Designing a minibinder for UPF0342 protein CSV79_05925

The target is UPF0342 protein CSV79_05925 from an unclassified Sporosarcina, possibly one domain of it.

Target sequence: MNTMIIEDTIRERATELEKEIRLSKEYIQLKEAYQHINEDEMTKKLFDNFRKLQESLQKKQMANERPTEEEITKLQNLAKRIQENERISKLLEAEQRLGFVIDEINKIFMKPMGELYGDMK

Starting binder: SDEKKELEIIKLLLAHFFMRYGFREKEESNGDLDDAKFIYLIAYKANSFIEFIIKYVIEKQEEKKQ

Computed backbone of the complex, before any changes:
Amino acid sequence: MNTMIIEDTIRERATELEKEIRLSKEYIQLKEAYQHINEDEMTKKLFDNFRKLQESLQKKQMANERPTEEEITKLQNLAKRIQENERISKLLEAEQRLGFVIDEINKIFMKPMGELYGDMK
Amino acid sequence: SDEKKELEIIKLLLAHFFMRYGFREKEESNGDLDDAKFIYLIAYKANSFIEFIIKYVIEKQEEKKQ
Repeated sequence: MNTMIIEDTIRERATELEKEIRLSKEYIQLKEAYQHINEDEMTKKLFDNFRKLQESLQKKQMANERPTEEEITKLQNLAKRIQENERISKLLEAEQRLGFVIDEINKIFMKPMGELYGDMK
Repeated sequence: SDEKKELEIIKLLLAHFFMRYGFREKEESNGDLDDAKFIYLIAYKANSFIEFIIKYVIEKQEEKKQ
């Protein structure tokens, strides 16, 4: 069977966790940081420039091609402009804080599997 | 240092865009991929790409020092 049926209690507890994440300050701060980005045309343009560069570089990784010096210089220049942009800096900080919360939750969720496989040696 | 800050910002930006476009890919796959599998794939791809790019940024930083 490709689909597993989760016990109702497990599903309920996971749903309660989702609700707590949505109420957390880390989640709310990230939502607010995104809204702040969307209010500024220059910031959205800067993000779009970085997105396009990253897409180009991902294609080069897949092709096992070295990035050009121009591409690396462009990346460094965009990073400097982004570092100077308070709205983007706050977004990245909020992403890190929420990422930490998610990582801790994953450690808790993975604990039974890690213990089971460690015991089975 | 300015070089360490540069690397940290670049890593954060690369991770940000991997998360953003990784979730877009999931939506385009019509939701057949479960969230746990998907998050694992994103983390693997992000780490691989970050290592790929950071190597060349460090190389360029070192060129400036001669």

Nothing here was measured: every structure and every effect on binding is a computed prediction.

1. Does the binder change I10Q gain or lose affinity compared with the parent, the best design so far (initially the starting binder)? Result: It is predicted to lose a great deal. Ile10, in binder helix 1, rests against target Leu75 and Ala79, whereas the glutamine design has no reliable docked position. A polar amide probably suits this nonpolar patch poorly.

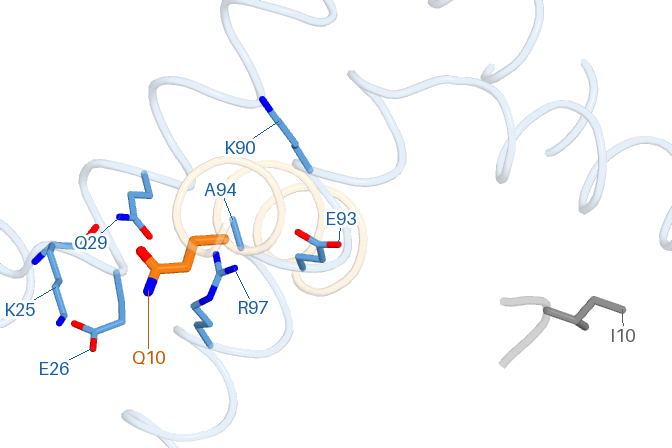
I10Q overlaid on the parent's pose, with the old side chain gray, the new one orange and target residues, including Lys90, Glu93 and Arg97, blue. Dashes in these pictures mark polar contacts in a single prediction; some don't hold up in repeat predictions, and the text doesn't count them.

2. Good or bad for binding: F17W with Y21E? Result: Neither, in the model, so the parent stays. In helix 1, Trp17 covers the same target residues as Phe17: Phe47, Phe50, Arg51 and Gln54. Glu21 gives up tyrosine's hydrogen bond to target Arg51 and finds no lasting partner, suggesting that this bond is dispensable.

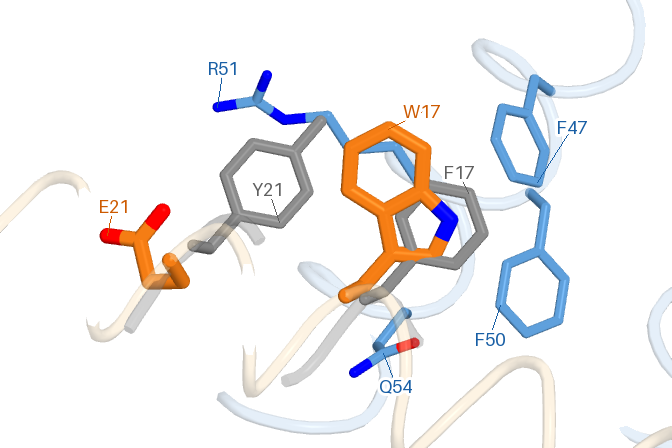
F17W and Y21E with target Phe47, Phe50, Arg51 and Gln54.

3. Would the design with L13F and F52I bind less well than the parent? Result: Yes, far less well, by prediction. Binder Leu13 sits among target Phe50, Ala79, Ile82 and Leu92, while Phe52, in helix 2, meets target Gln61 and Pro67. The new design cannot be placed with confidence. Crowding at 13 or lost ring surface at 52 could be responsible.

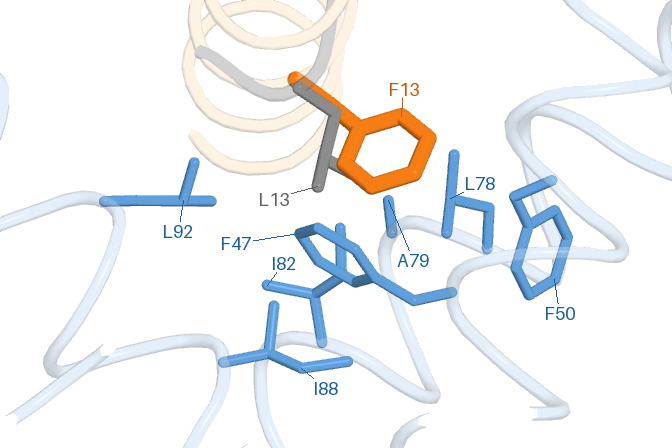
L13F with target Phe50, Ala79, Ile82 and Leu92.

4. Explain whether F52W gains or loses affinity. Result: It gains predicted affinity and becomes the parent. Trp52 retains target Gln61 and Pro67 and also reaches Leu57 and Lys60, while neighboring binder Ile53 picks up target Pro67 and Ile72. The broader ring apparently fills this site better, outweighing contacts lost along helix 1.

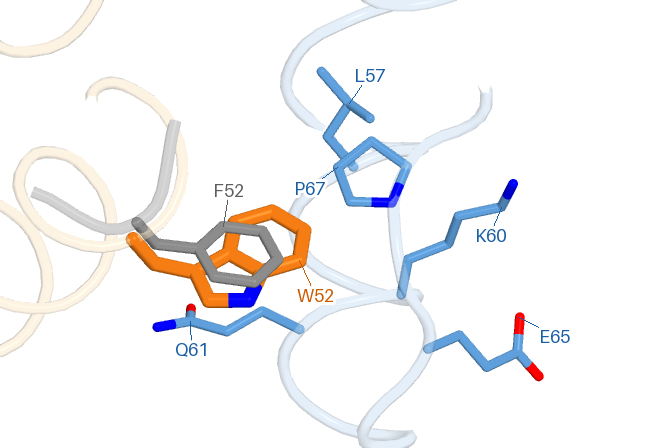
F52W with target Leu57, Lys60, Gln61 and Pro67.

5. Good or bad for binding: L13V with L33E? Result: Good, as modelled, and both changes carry forward. Val13 keeps leucine's contacts with target Phe50, Ile82 and Leu92 and adds Phe47, while binder Arg20 gains a hydrogen bond to target Tyr34. Loop position 33 stays off the interface. A smaller side chain may let helix 1 settle better, though neither change is tested alone.

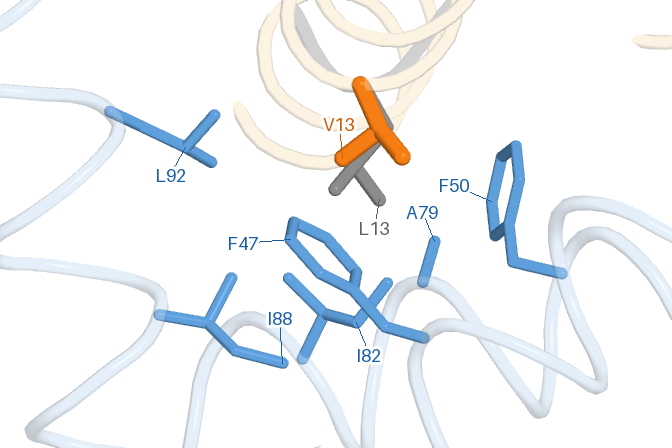
L13V with target Phe47, Phe50, Ile82 and Leu92.

6. Would the design with F17W and F18N bind less well? Result: Yes, its predicted binding is much weaker. Trp17 loses target Phe50. Asn18 replaces a ring lying against target Gln58 with hydrogen bonds to Gln54 and Gln58, and binder Ser48 loses its bonds to target Gln61. Since Trp17 was tolerated in design 2, losing Phe18 is the likelier cause.

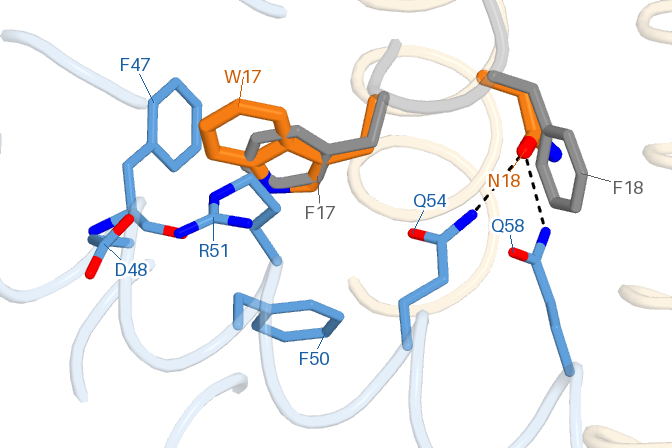
F17W and F18N with target Phe47, Arg51, Gln54 and Gln58.

7. Explain whether F23Q with S48K gains or loses affinity. Result: It loses computed affinity. Position 23, in helix 1, has no lasting target contact either way. In helix 2, Lys48 keeps the backbone hydrogen bond to target Gln61 but lacks serine's additional one. That loss may matter, or Phe23 may support the binder's fold.

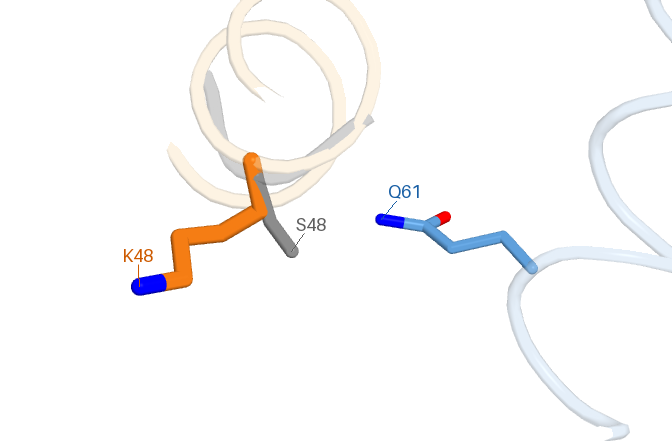
S48K with target Gln61.

8. Good or bad for binding: Y56L? Result: Neither, by prediction, and Tyr56 stays. This helix 2 tyrosine lies against target Arg66, Pro67 and Ile72. Leucine drops Arg66 but holds the other two, so nonpolar contact seems to matter more here than an aromatic ring.

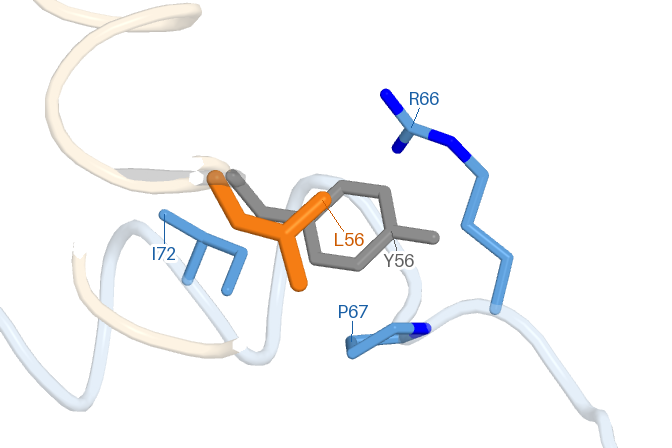
Y56L with target Arg66, Pro67 and Ile72.

9. Would the F17M design bind less well? Result: No, about as well in the model, and the parent is kept. Met17 lets go of target Arg51 but still touches Phe47 and Phe50. A flexible hydrophobic chain apparently serves these rings adequately.

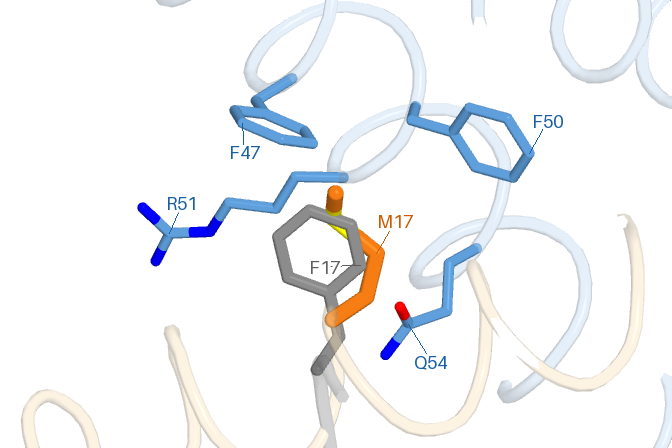
F17M with target Phe47, Phe50, Arg51 and Gln54.

10. Explain whether F18D with R20N gains or loses affinity. Result: A large loss is predicted. Asp18 only grazes target Gln54 and Gln58, and Asn20 abandons arginine's hydrogen bond and close fit with target Tyr34. Both shorter side chains withdraw surface from helix 1's binding face, so either could contribute.

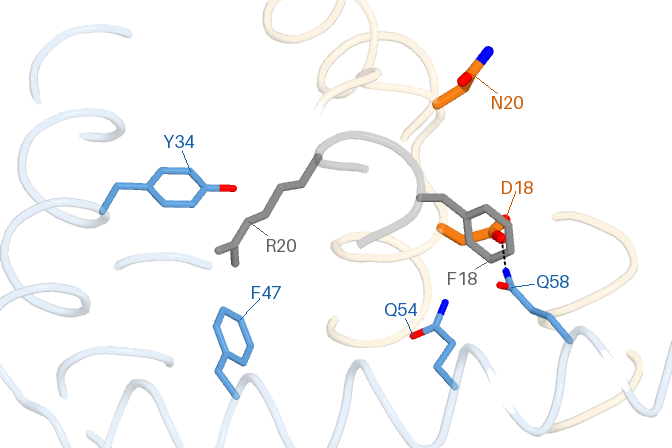
F18D and R20N with target Tyr34, Phe47, Gln54 and Gln58.

11. Good or bad for binding: D32Y with I39Y? Result: Neither, as computed, so both are dropped. Neither loop position 32 nor helix 2 position 39 engages the target before or after, which plausibly explains why the added rings bring nothing.

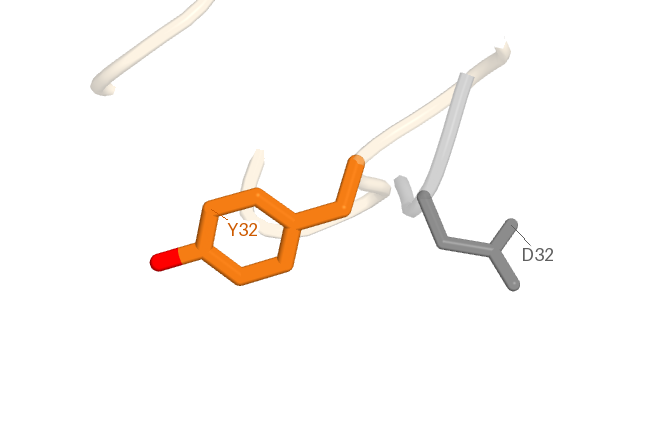
D32Y, with no target residue near enough to draw.

12. Would the design with I9L, Y21D and D35L bind less well? Result: No, it is predicted to bind better and becomes the parent. In helix 1, Leu9 keeps target Ala79 and Gln83 but releases Ile82. Asp21 forms a salt bridge with target Arg51, which tyrosine merely leaned on, although it also nears the like-charged target Glu55. Position 35, in helix 2, remains out of contact. The bridge is a plausible benefit, but the three changes are not separated.

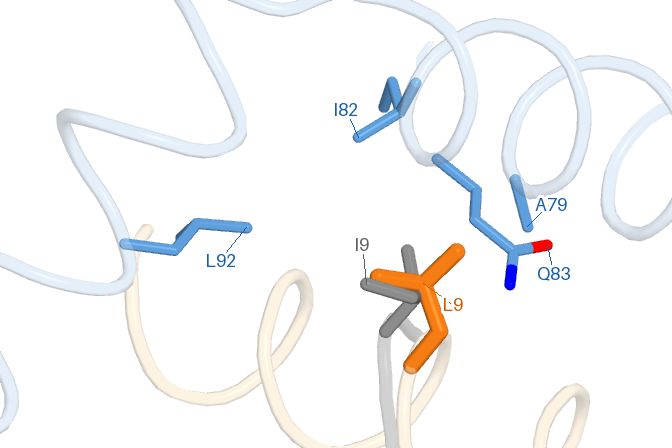
I9L with target Ala79, Ile82, Gln83 and Leu92.

13. Explain whether F18L with G31P and I39Y gains or loses affinity. Result: It loses affinity in the model. Leu18 scarcely reaches target Gln54 and Gln58, where phenylalanine lay against Gln58. Binder Ser48 and Ile53 also shed contacts. Positions 31 and 39 stay clear of the target, though a loop proline could alter the fold.

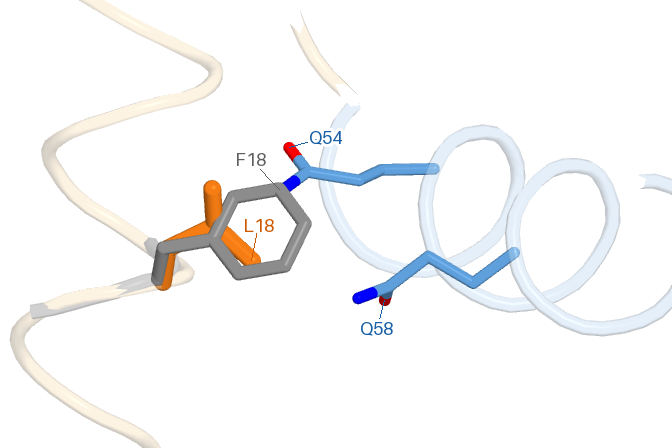
F18L with target Gln54 and Gln58.

14. Good or bad for binding: F18L alone? Result: Bad, by prediction. Leu18 again only brushes target Gln54 and Gln58, and binder Ser48 loses a hydrogen bond to target Gln61. This change is enough by itself to do harm. Hydrophobicity seems insufficient here, and the ring's reach and flat face probably matter.

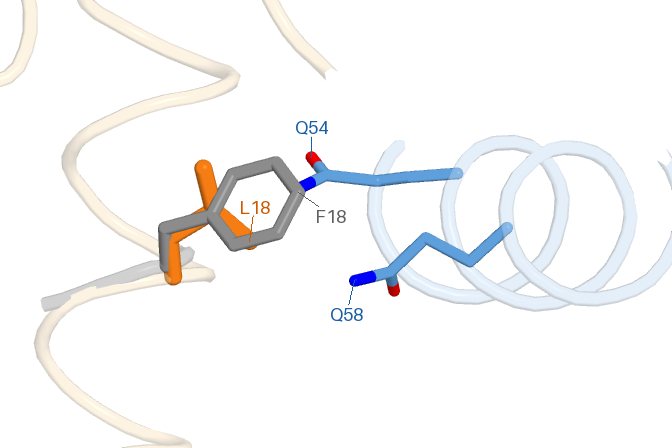
F18L on its own with target Gln54 and Gln58.

15. Would the design with S48K and Y56F bind less well? Result: No, about as well as modelled, and the parent stands. Phe56 preserves tyrosine's contacts with target Arg66, Pro67 and Ile72. Lys48 again keeps only the backbone bond to target Gln61, so serine's extra bond appears inessential and may not explain design 7.

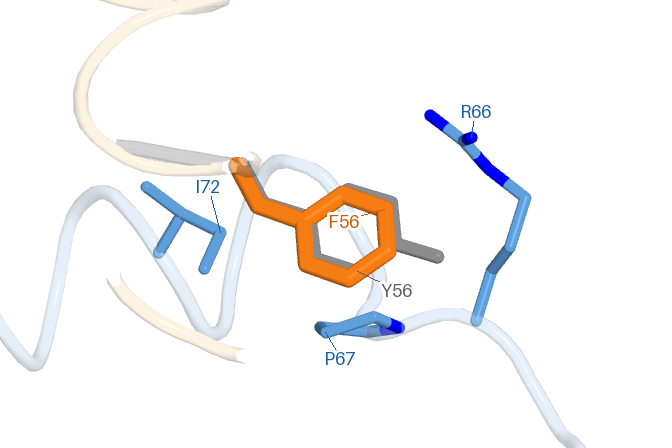
Y56F with target Arg66, Pro67 and Ile72.

16. Explain whether L9K with L12K and Q61V gains or loses affinity. Result: Predicted affinity falls sharply, and no dependable complex emerges. In the parent, Leu9 meets target Ala79 and Gln83, and Leu12 meets target Gln96. The binder's own Gln61, in helix 2, only skims target Gln76. Putting charges on helix 1's nonpolar face is the likeliest problem.

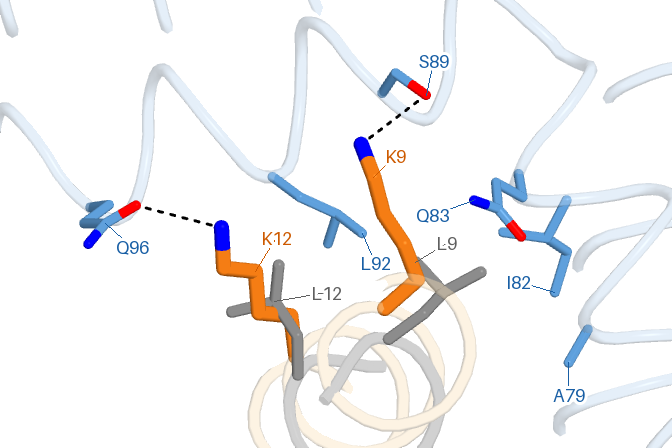
L9K and L12K with target Ala79, Gln83, Leu92 and Gln96.

17. Good or bad for binding: E6D with I10L and S48K? Result: Very bad, in the model. In helix 1, Asp6 trades glutamate's hydrogen bond to target Gln76 for a salt bridge with Lys80, and Leu10 shifts from target Ala79 to Phe50 and Leu75. Lys48 keeps just its backbone bond, while binder Lys60 loses its bridge to target Glu69. Since Lys48 was tolerated in design 15, the helix 1 changes are the stronger suspects.

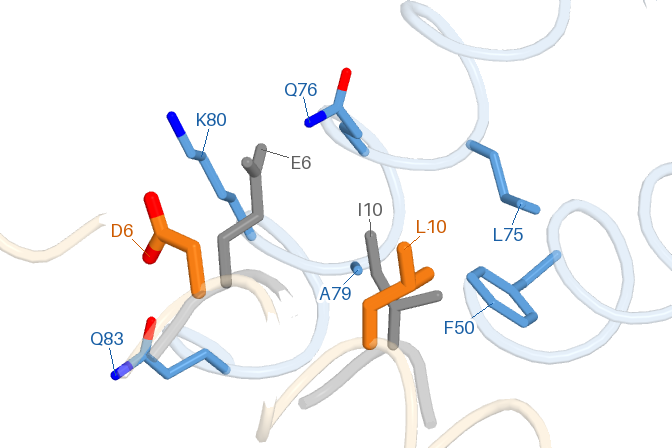
I10L and E6D with target Phe50, Leu75, Gln76, Ala79 and Lys80.

18. Would the design with D32Y and Y56F bind less well? Result: Yes, less well, by prediction. Tyr32 stays away from the target, and Phe56 keeps target Arg66, Pro67 and Ile72. Each change appeared earlier in a neutral pair, and the contacts do not explain this loss.

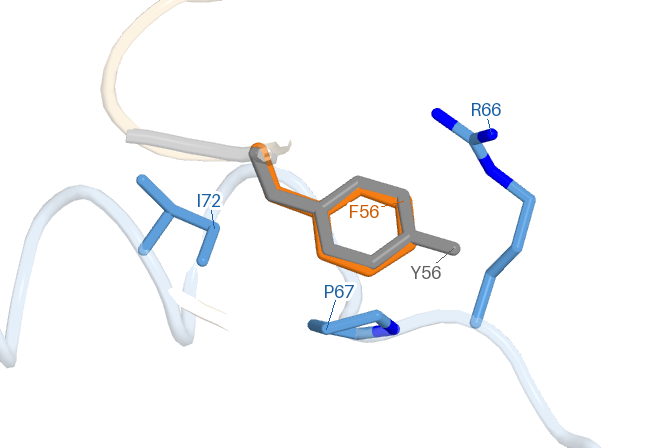
Y56F with target Arg66, Pro67 and Ile72.

The best overall is design 12, which carries I9L, L13V, Y21D, L33E, D35L and F52W. It has a confidently modelled interface and is predicted to bind far better than the starting binder.

Final binder: SDEKKELELIKLVLAHFFMRDGFREKEESNGDEDLAKFIYLIAYKANSFIEWIIKYVIEKQEEKKQ

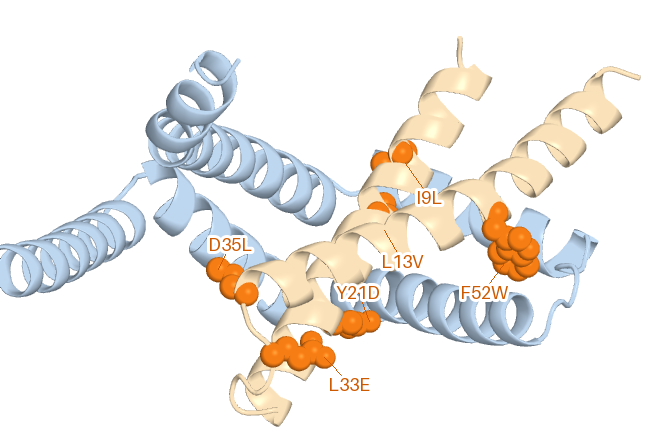
The final complex, with the target pale blue, the binder pale orange and side chains that differ from the start as orange spheres.

For this target, the predictions favor a largely nonpolar face on binder helix 1: aliphatic side chains at 9, 10 and 12, a compact one at 13 against target Phe50 and Ile82, and a sizeable hydrophobic one at 17 against target Phe47 and Phe50. They favor phenylalanine at 18, beside target Gln58. On helix 2, they favor tryptophan at 52, spanning target Leu57 to Pro67, and accept an aromatic residue or leucine at 56.

Around this core, the best design has binder Glu6 near target Gln76, Arg20 near target Tyr34, and Asp21 and Lys60 paired with target Arg51 and Glu69, though their separate contributions are unknown. The predictions discourage glutamine at 10, smaller side chains at 18 and, less certainly, lysines at 9 and 12 or extra bulk at 13.